# Fitting a nanobody to a putative bacterial acetyltransferase

Our target is a putative acetyltransferase from bacteria: MRLECRPMTPQTPQPLTFDSLDTSSRDAVAELFTRTFTASEGEREGILVGNLASELAGLIDDQEVMAIGARQGDALVGCVIFSHLQFEHASRIFMLSPLAVRTAFQRQGIGSQLIRHGLEELQRRSVAVVVTYGDPAFYGKAGFQPIAPGTIQPPFPLSQPQGWLGCSLMGEPLPALPGRPTCVRPFRNPAYW

Our binder begins as this nanobody: QVQLVESGGGLVQAGGSLRLSCAASRRTFELYAMAWFRQAPGKEREFVAKIRTSDGSTTYGDSVKGRFTISRDNAEYLVYLQMDSLKPEDTAVYYCAARWFYARFAAAGDYDYWGQGTQVTVSS

Modelled complex:
């Protein structure tokens, strides 16, 4: 019995690769997010986040939705999704969400690497700002910082506004952007916020 | 730093009950969402229950729904897991865990802080 017959093996020397995903990865993305969030939040939450990720992955294109995947061999072990936020007079603002690393691969820096690859790709696409809604201690390591109140509004009121964070890709302070942005359709459910 | 200490584990017969406790600092109790996980030997860690800081709502893993109850004691900074109708398959080390805050799409990884665990053994 060799590698083809090993159902669960020690983490092998196969290196991780990080690449942009397209819509052909939709099922793998949905499975990853469903399983990861089921393991951390329970089955109901896993289904909800998995459906969100599936809808986003179905919309991957060169304008509105971008996803970076981490693979070991052919296996998807992590994914981060970025989507466009449309402000009245600004169009180069993206939101980082959601992010998952398969449970067995967590705490190995893969989440941070996914974010870094995504921010670099968005920078190449001339995106000016990336925002996220999440843990400041985690995202702070990737250069996200608290957004001053009223400078960049979220699409919906937040249950925990201290987690609204921003990262400038242009090396400048975060801009003040009037008004509340419009997010992509999968995020237009207030219960997510 | 966030520190979580579990207690209340032990040996119990099938059909019995136990209550686990997780002690946290006041700051952790006020600012973090808290959850219980369990892990049996040779198995992946399994989500058991969580309670949200923002609204106090609770969520349960399917295998324990209807039998386990998570709750908080605000005066003593404790989170409890009341485990009723215990089965041999509930045998595991139970861990208390915490994360800064909690939104459905905001988890970047798993929980950031973990207790040392408390053993629960359910005999048939």
């Amino acid at each position: 019995m060799r590698l083809e017959c090993r159902p669960m093996t020690p983490q092998t020397p196969q290196p991780l690769t990080f690449d942009s995903l397209d819509t052909s990865s939709r099922d793998a993305v949905a499975e990853l997010f469903t399983r990861t969030f089921t393991a951390s939040e329970g089955e109901r939450e896993g289904i909800l986040v998995g459906n969100l990720a599936s809808e986003l992955a179905g919309l991957i294109d060169d304008q509105e939705v971008m996803a970076i995947g981490a693979r070991q061999g052919d296996a998807l072990v992590g994914c981060v999704i970025f989507s466009h936020l449309q402000f009245e007079h600004a169009s180069r603002i993206f939101m980082l969400s959601p992010l998952a690393v398969r449970t067995a691969f967590q705490r190995q820096g893969i989440g941070s690497q996914l974010i870094r690859h995504g921010l670099e790709e968005l920078q190449r696409r001339s995106v000016a700002v990336v925002v996220t809604y999440g843990d400041p201690a985690f995202y702070g390591k990737a250069g996200f910082q608290p957004i001053a109140p009223g400078t960049i509004q979220p699409p919906f009121p937040l249950s925990q506004p201290q987690g609204w964070l921003g990262c400038s890709l242009m090396g400048e302070p975060l801009p003040a952007l009037p008004g509340r942005p419009t997010c992509v359709r999968p995020f237009r459910n207030p219960a997510y916020w | 730093q966030v520190q979580l200490v579990e207690s209340g584990g032990g040996l119990v017969q099938a059909g019995g009950s136990l209550r686990l406790s997780c002690a946290a600092s006041r700051r952790t109790f006020e600012l973090y969402a808290m959850a219980w996980f369990r892990q049996a030997p040779g198995k992946e860690r399994e989500f058991v229950a969580k309670i949200r800081t923002s609204d106090g709502s609770t969520t349960y893993g399917d295998s324990v729904k209807g039998r386990f109850t998570i709750s908080r004691d605000n005066a003593e900074y404790l989170v409890y897991l009341q485990m009723d109708s215990l089965k041999p398959e509930d045998t595991a080390v139970y861990y208390c865990a915490a994360r800064w805050f909690y939104a459905r799409f905001a988890a970047a990884g798993d929980y950031d802080y973990w207790g040392q665990g408390t053993q629960v053994t359910v005999s048939s």

Let's look at the site, numbering each chain sequentially rather than by an antibody convention. On one side, the target's Ser40 and Glu41 meet the nanobody's framework, and Glu41 forms salt bridges with the binder's Lys50 and Arg99. The binder's CDR3 loop reaches into an aromatic pocket lined by the target's Tyr133, Phe187, Tyr192 and Trp193, and crosses a rim around its Asp135 and Gln160.

Each step makes one mutation in the running best. All structures and outcomes here are computed, and none has been confirmed by experiment.

## CDR3 at the pocket and its surroundings

We begin with Phe105→Tyr. The binder's phenylalanine sits among the pocket's aromatic rings and the target's Leu52, its backbone hydrogen-bonded to the target's Ser97. Predicted affinity falls. Of those partners, tyrosine keeps only Tyr192, so the pocket may lack room for an added hydroxyl.

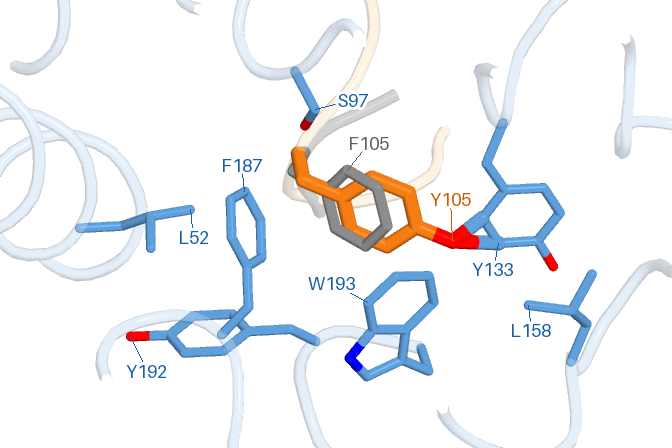
Phe105→Tyr, with the old side chain in gray, the new in orange, and target residues including Ser97, Phe187 and Tyr192 in blue. Throughout, dashed lines are the polar contacts of just the one model drawn; the text counts only contacts that most of the models share.

Next is Tyr111→Phe. This CDR3 tyrosine rests against the target's Ser40 and makes a backbone hydrogen bond to its Arg107. The variant underperforms in silico by a wide margin. It cannot be placed reliably on the target, so we can only suspect a role for the missing hydroxyl.

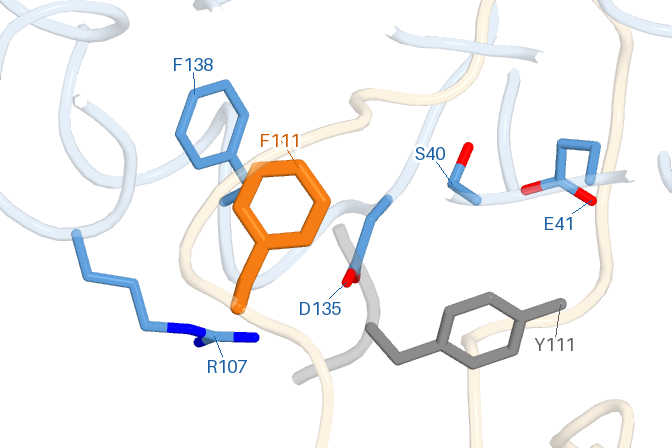
Tyr111→Phe, overlaid on the earlier design's pose, near target Ser40, Glu41 and Arg107.

Phe101→Arg replaces a ring that lies against the target's Gln160. This is computed to be unfavorable. Arginine still meets Gln160, but the binder's Tyr111 loses its bond to the target's Arg107, suggesting a disturbance that travels along the loop.

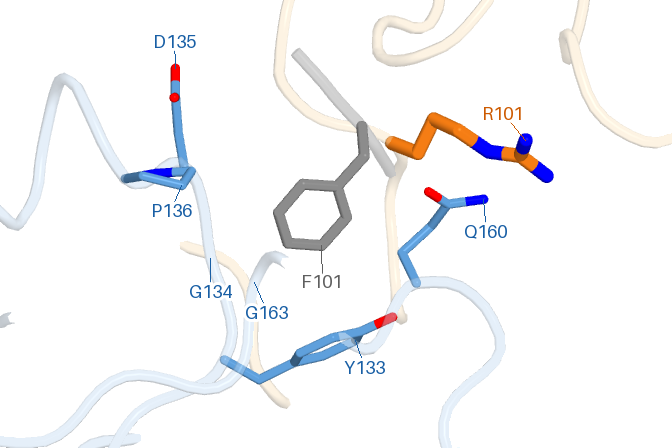
Phe101→Arg beside target Tyr133, Asp135 and Gln160.

Still on the starting design, Ala108→Thr enlarges a residue that only grazes the target's Leu99, Ala100 and Val101. Predicted affinity is essentially unchanged, and alanine stays. Threonine nestles against the target's Leu99 and Phe138, and hydrogen bonds appear nearby, a reminder that extra contacts need not bring a net gain.

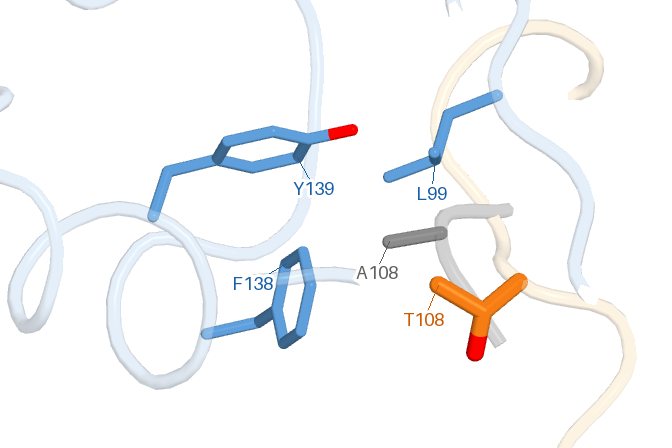
Ala108→Thr with target Leu99, Phe138 and Tyr139.

## Around the target's Glu41

Now to CDR2 and Lys50→Arg, where the lysine forms a salt bridge with the target's Glu41. Predicted affinity rises, and this becomes the running best. Arginine keeps the bridge, lies against Glu41 and hydrogen-bonds to its backbone. The binder's Asp62, Tyr102 and Tyr111 also gain hydrogen bonds along this acidic stretch. Probably the broad guanidinium group holds side chain and backbone together more readily than lysine's amine.

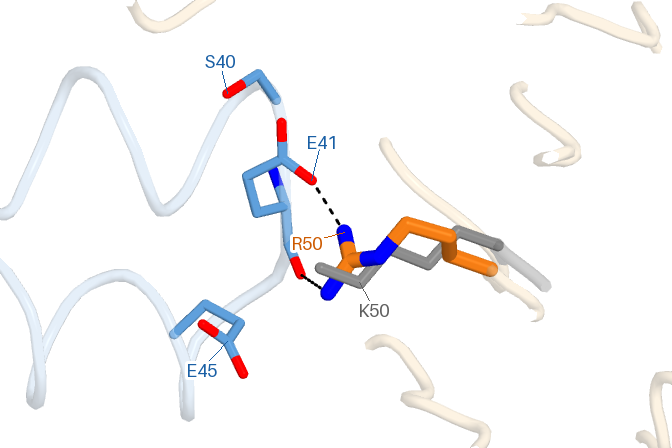
Lys50→Arg facing target Ser40, Glu41 and Glu45.

With Arg50 in place, we try Tyr111→Arg. The tyrosine now hydrogen-bonds to the target's Glu41, besides meeting Ser40 and Arg107. Here predicted affinity falls steeply. Arginine lies instead against the target's Phe138, close to its Lys141, and the binder's Asp62 parts from the target's Glu43. Repulsion between positive charges and a shifted pose may both contribute.

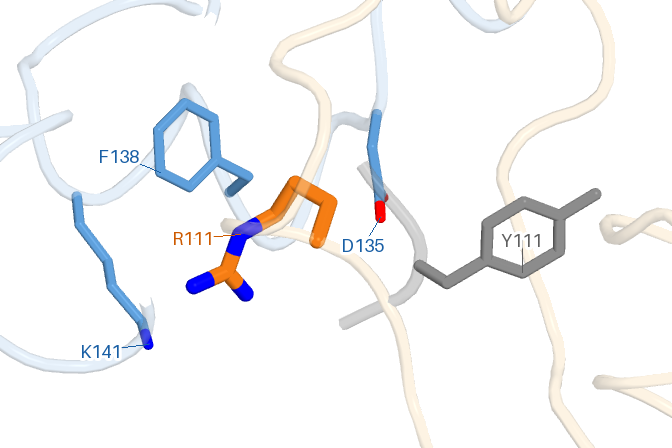
Tyr111→Arg, with the old binder overlaid on the new pose, near target Asp135, Phe138 and Lys141.

## Between the rim and the acidic stretch

Trp100→Leu shrinks a CDR3 side chain that covers the target's Asp135, Pro136 and Gln162. It outperforms the running best in silico and is carried forward with Arg50. Leucine merely brushes the target's Gln160. Elsewhere, the binder's Tyr32 reaches Gln160 and its Arg104 reaches the target's Val49, while its Tyr111 loses its firm contacts. Removing bulk plausibly lets the loop settle differently.

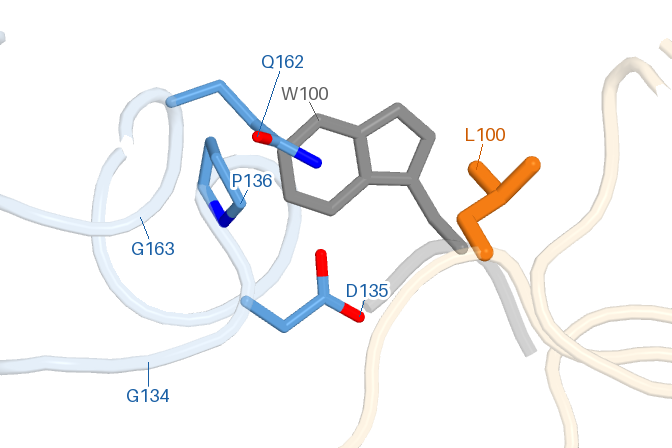
Trp100→Leu alongside target Asp135, Pro136 and Gln162.

Consider Tyr102→Lys. This tyrosine touches the target's Phe37, Glu41 and Glu45, hydrogen-bonding to Glu45 and, through its own backbone, to Gln160. The mutation is computed to be strongly unfavorable. Lysine keeps the backbone bond but turns to the target's Ser159, leaving the glutamates. Apparently a positive charge cannot replace the ring, even beside acidic residues.

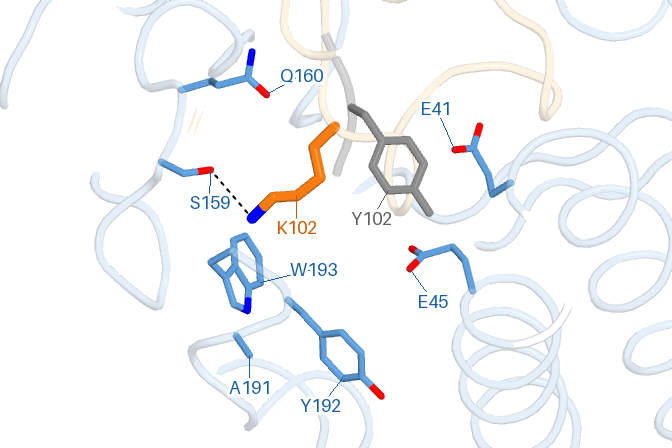
Tyr102→Lys among target Glu41, Glu45, Ser159 and Gln160.

Tyr102→Val offers those same partners a short, nonpolar branch. Predicted affinity drops sharply. Valine finds no lasting contact, and the binder's Arg50 loses its bond to the target's Glu41 backbone, as it does with lysine at 102. Both results suggest that tyrosine helps seat the binder along the acidic stretch.

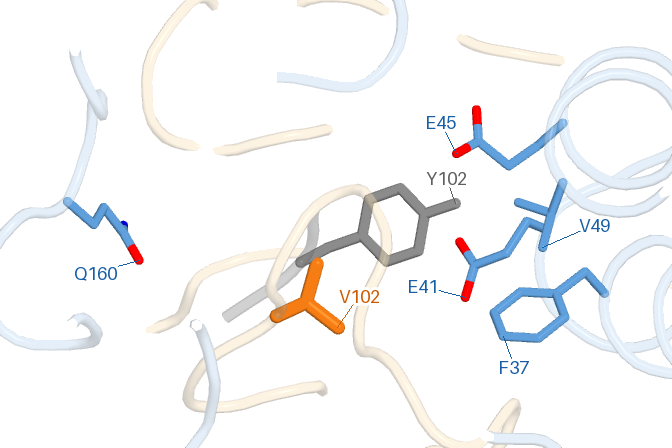
Tyr102→Val with target Phe37, Glu41 and Glu45.

Next door comes Phe101→His. In the running best, the phenylalanine spreads across the target's Tyr133 through Pro136, plus Gln160 and Gly163. Histidine underperforms heavily in silico. It retains most partners and even hydrogen-bonds to the target's Gly134 backbone, but loses Tyr133. Contacts alone hardly explain so large a drop; burying a more polar ring may be costly.

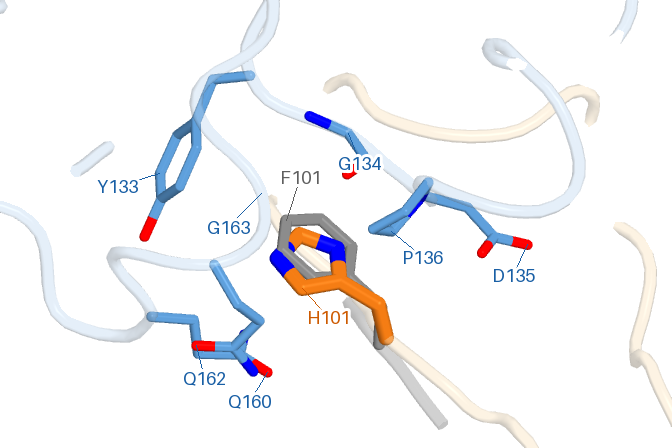
Phe101→His against target Tyr133, Gly134 and Gln160.

What about Phe101→Tyr, adding a hydroxyl to the ring on that same surface? It is computed to be highly unfavorable. Tyrosine touches the target's Asp135, Pro136 and Gln162, giving up Tyr133, Gly134, Gln160 and Gly163. The hydroxyl probably keeps the ring from seating as before.

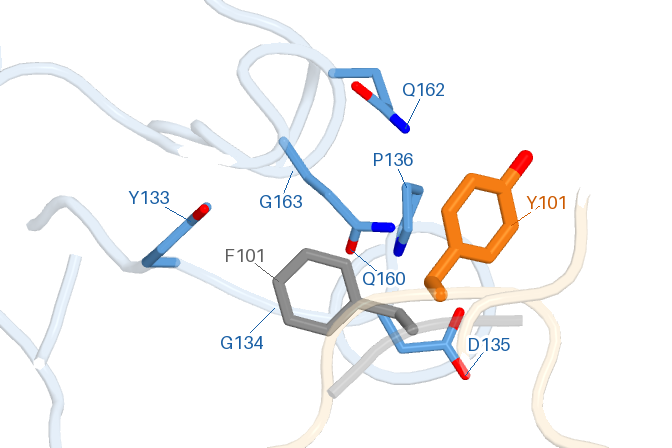
Phe101→Tyr near target Tyr133, Asp135, Pro136 and Gln162.

Tyr111→Asn changes a residue that by now only skims the target's Ser40 and Glu41. Predicted affinity falls a long way. Asparagine scarcely reaches the target's Asp135, and the binder's Asp62, Tyr102 and Arg104 all shed contacts. Tyrosine may support the loop's shape, which would also fit the phenylalanine and arginine results here.

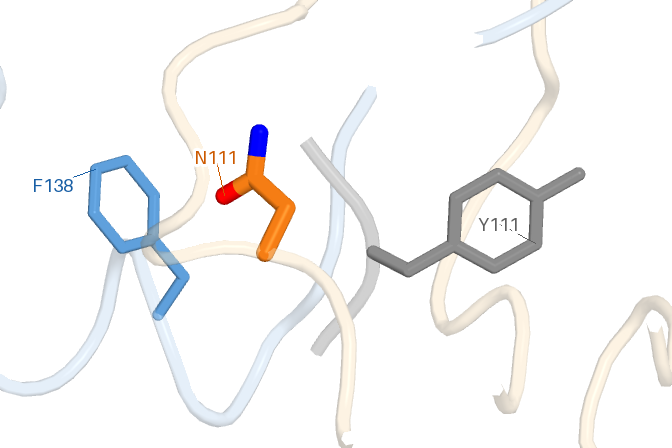
Tyr111→Asn, with the old binder overlaid on the new pose, beside target Phe138.

Phe101→Ala removes the ring lying between the target's Tyr133 and Gln160. In silico, it greatly underperforms the running best. Alanine has no stable hold on the target. Taken with the other substitutions, this suggests the rim prefers a nonpolar ring of phenylalanine's size.

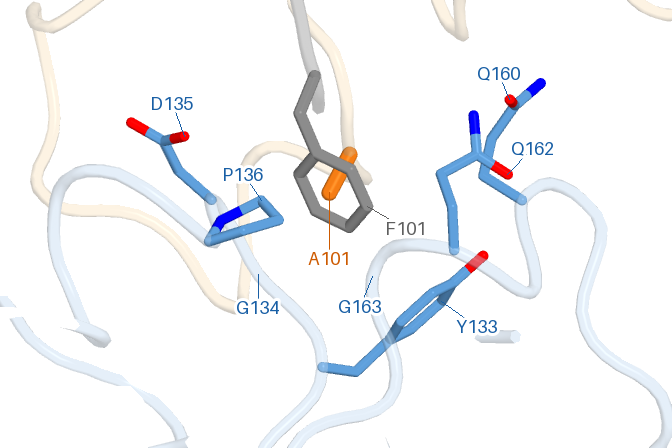
Phe101→Ala with target Tyr133, Pro136, Gln160 and Gly163.

## The Leu99 patch and the aromatic pocket

Ala107→Tyr puts a large ring where alanine meets the target's Leu99 and Phe138. The step is computed to be about neutral and is not kept. Tyrosine has the same partners, while neighboring binder residues trade contacts, so gains and losses may cancel.

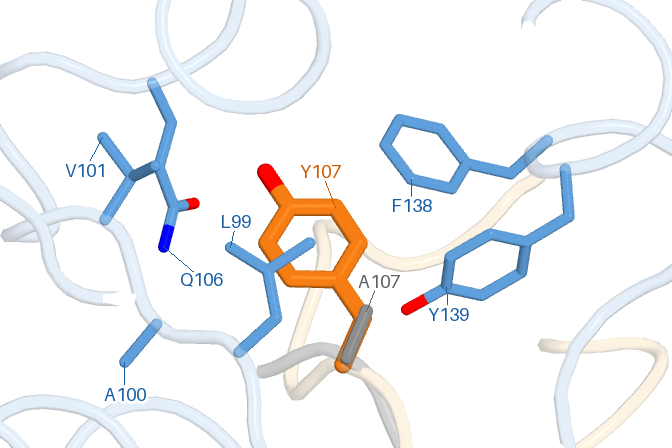
Ala107→Tyr beside target Leu99, Phe138 and Tyr139.

Phe105→Ala removes the ring that contacts the target's Ser97, Tyr133, Phe187, Tyr192 and Trp193. Predicted affinity rises, giving a new running best. Alanine still touches Phe187, Tyr192 and Trp193, and its backbone hydrogen-bonds to Ser97 and to the backbone of Tyr192. The binder's Arg104 and Ala106 add backbone bonds to the target's Tyr192 and Ser97, respectively, though some nearby packing is lost. A small side chain likely lets the main chain approach more closely, which also fits the poorer result with bulkier tyrosine.

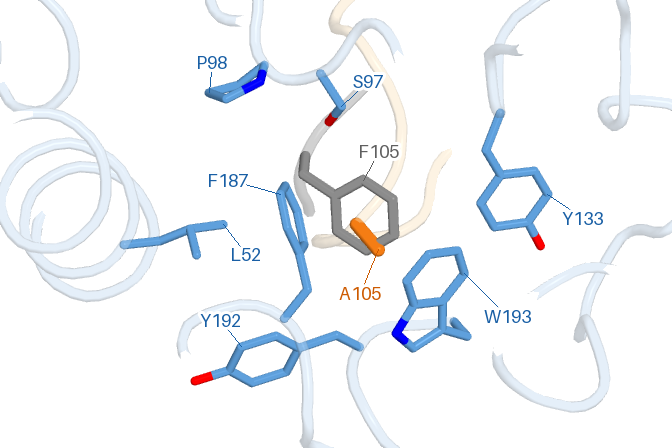
Phe105→Ala among target Ser97, Tyr133, Phe187, Tyr192 and Trp193.

## The interface as a whole

The best design combines Lys50→Arg, Trp100→Leu and Phe105→Ala, and far outperforms the starting nanobody in silico: QVQLVESGGGLVQAGGSLRLSCAASRRTFELYAMAWFRQAPGKEREFVARIRTSDGSTTYGDSVKGRFTISRDNAEYLVYLQMDSLKPEDTAVYYCAARLFYARAAAAGDYDYWGQGTQVTVSS

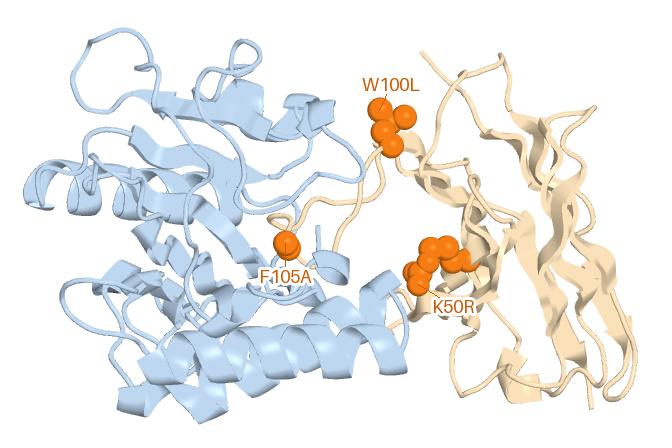
The final complex, with the target in pale blue, the binder in pale orange, and the mutated side chains as orange spheres.

So what does this target want? Along its acidic stretch, the predictions favor binder arginines at 50 and 99 facing Glu41, and a tyrosine at 102 spanning Glu41 and Glu45. The binder's Arg104 also pairs with Glu45, and its Phe37 and Phe47 cover the target's Ser40, although these three, like Arg99, are never varied.

At the rim, the predictions favor phenylalanine at binder position 101, with leucine rather than tryptophan at 100. In the pocket, they favor a small residue at 105, with the loop's backbone supplying the hydrogen bonds. They also favor keeping the binder's Tyr111, despite its sparse contacts.

They argue against polar or tiny replacements at 101, losing the ring at 102, and bulk at 105, while the larger residues tried at 107 and 108 bring no predicted benefit.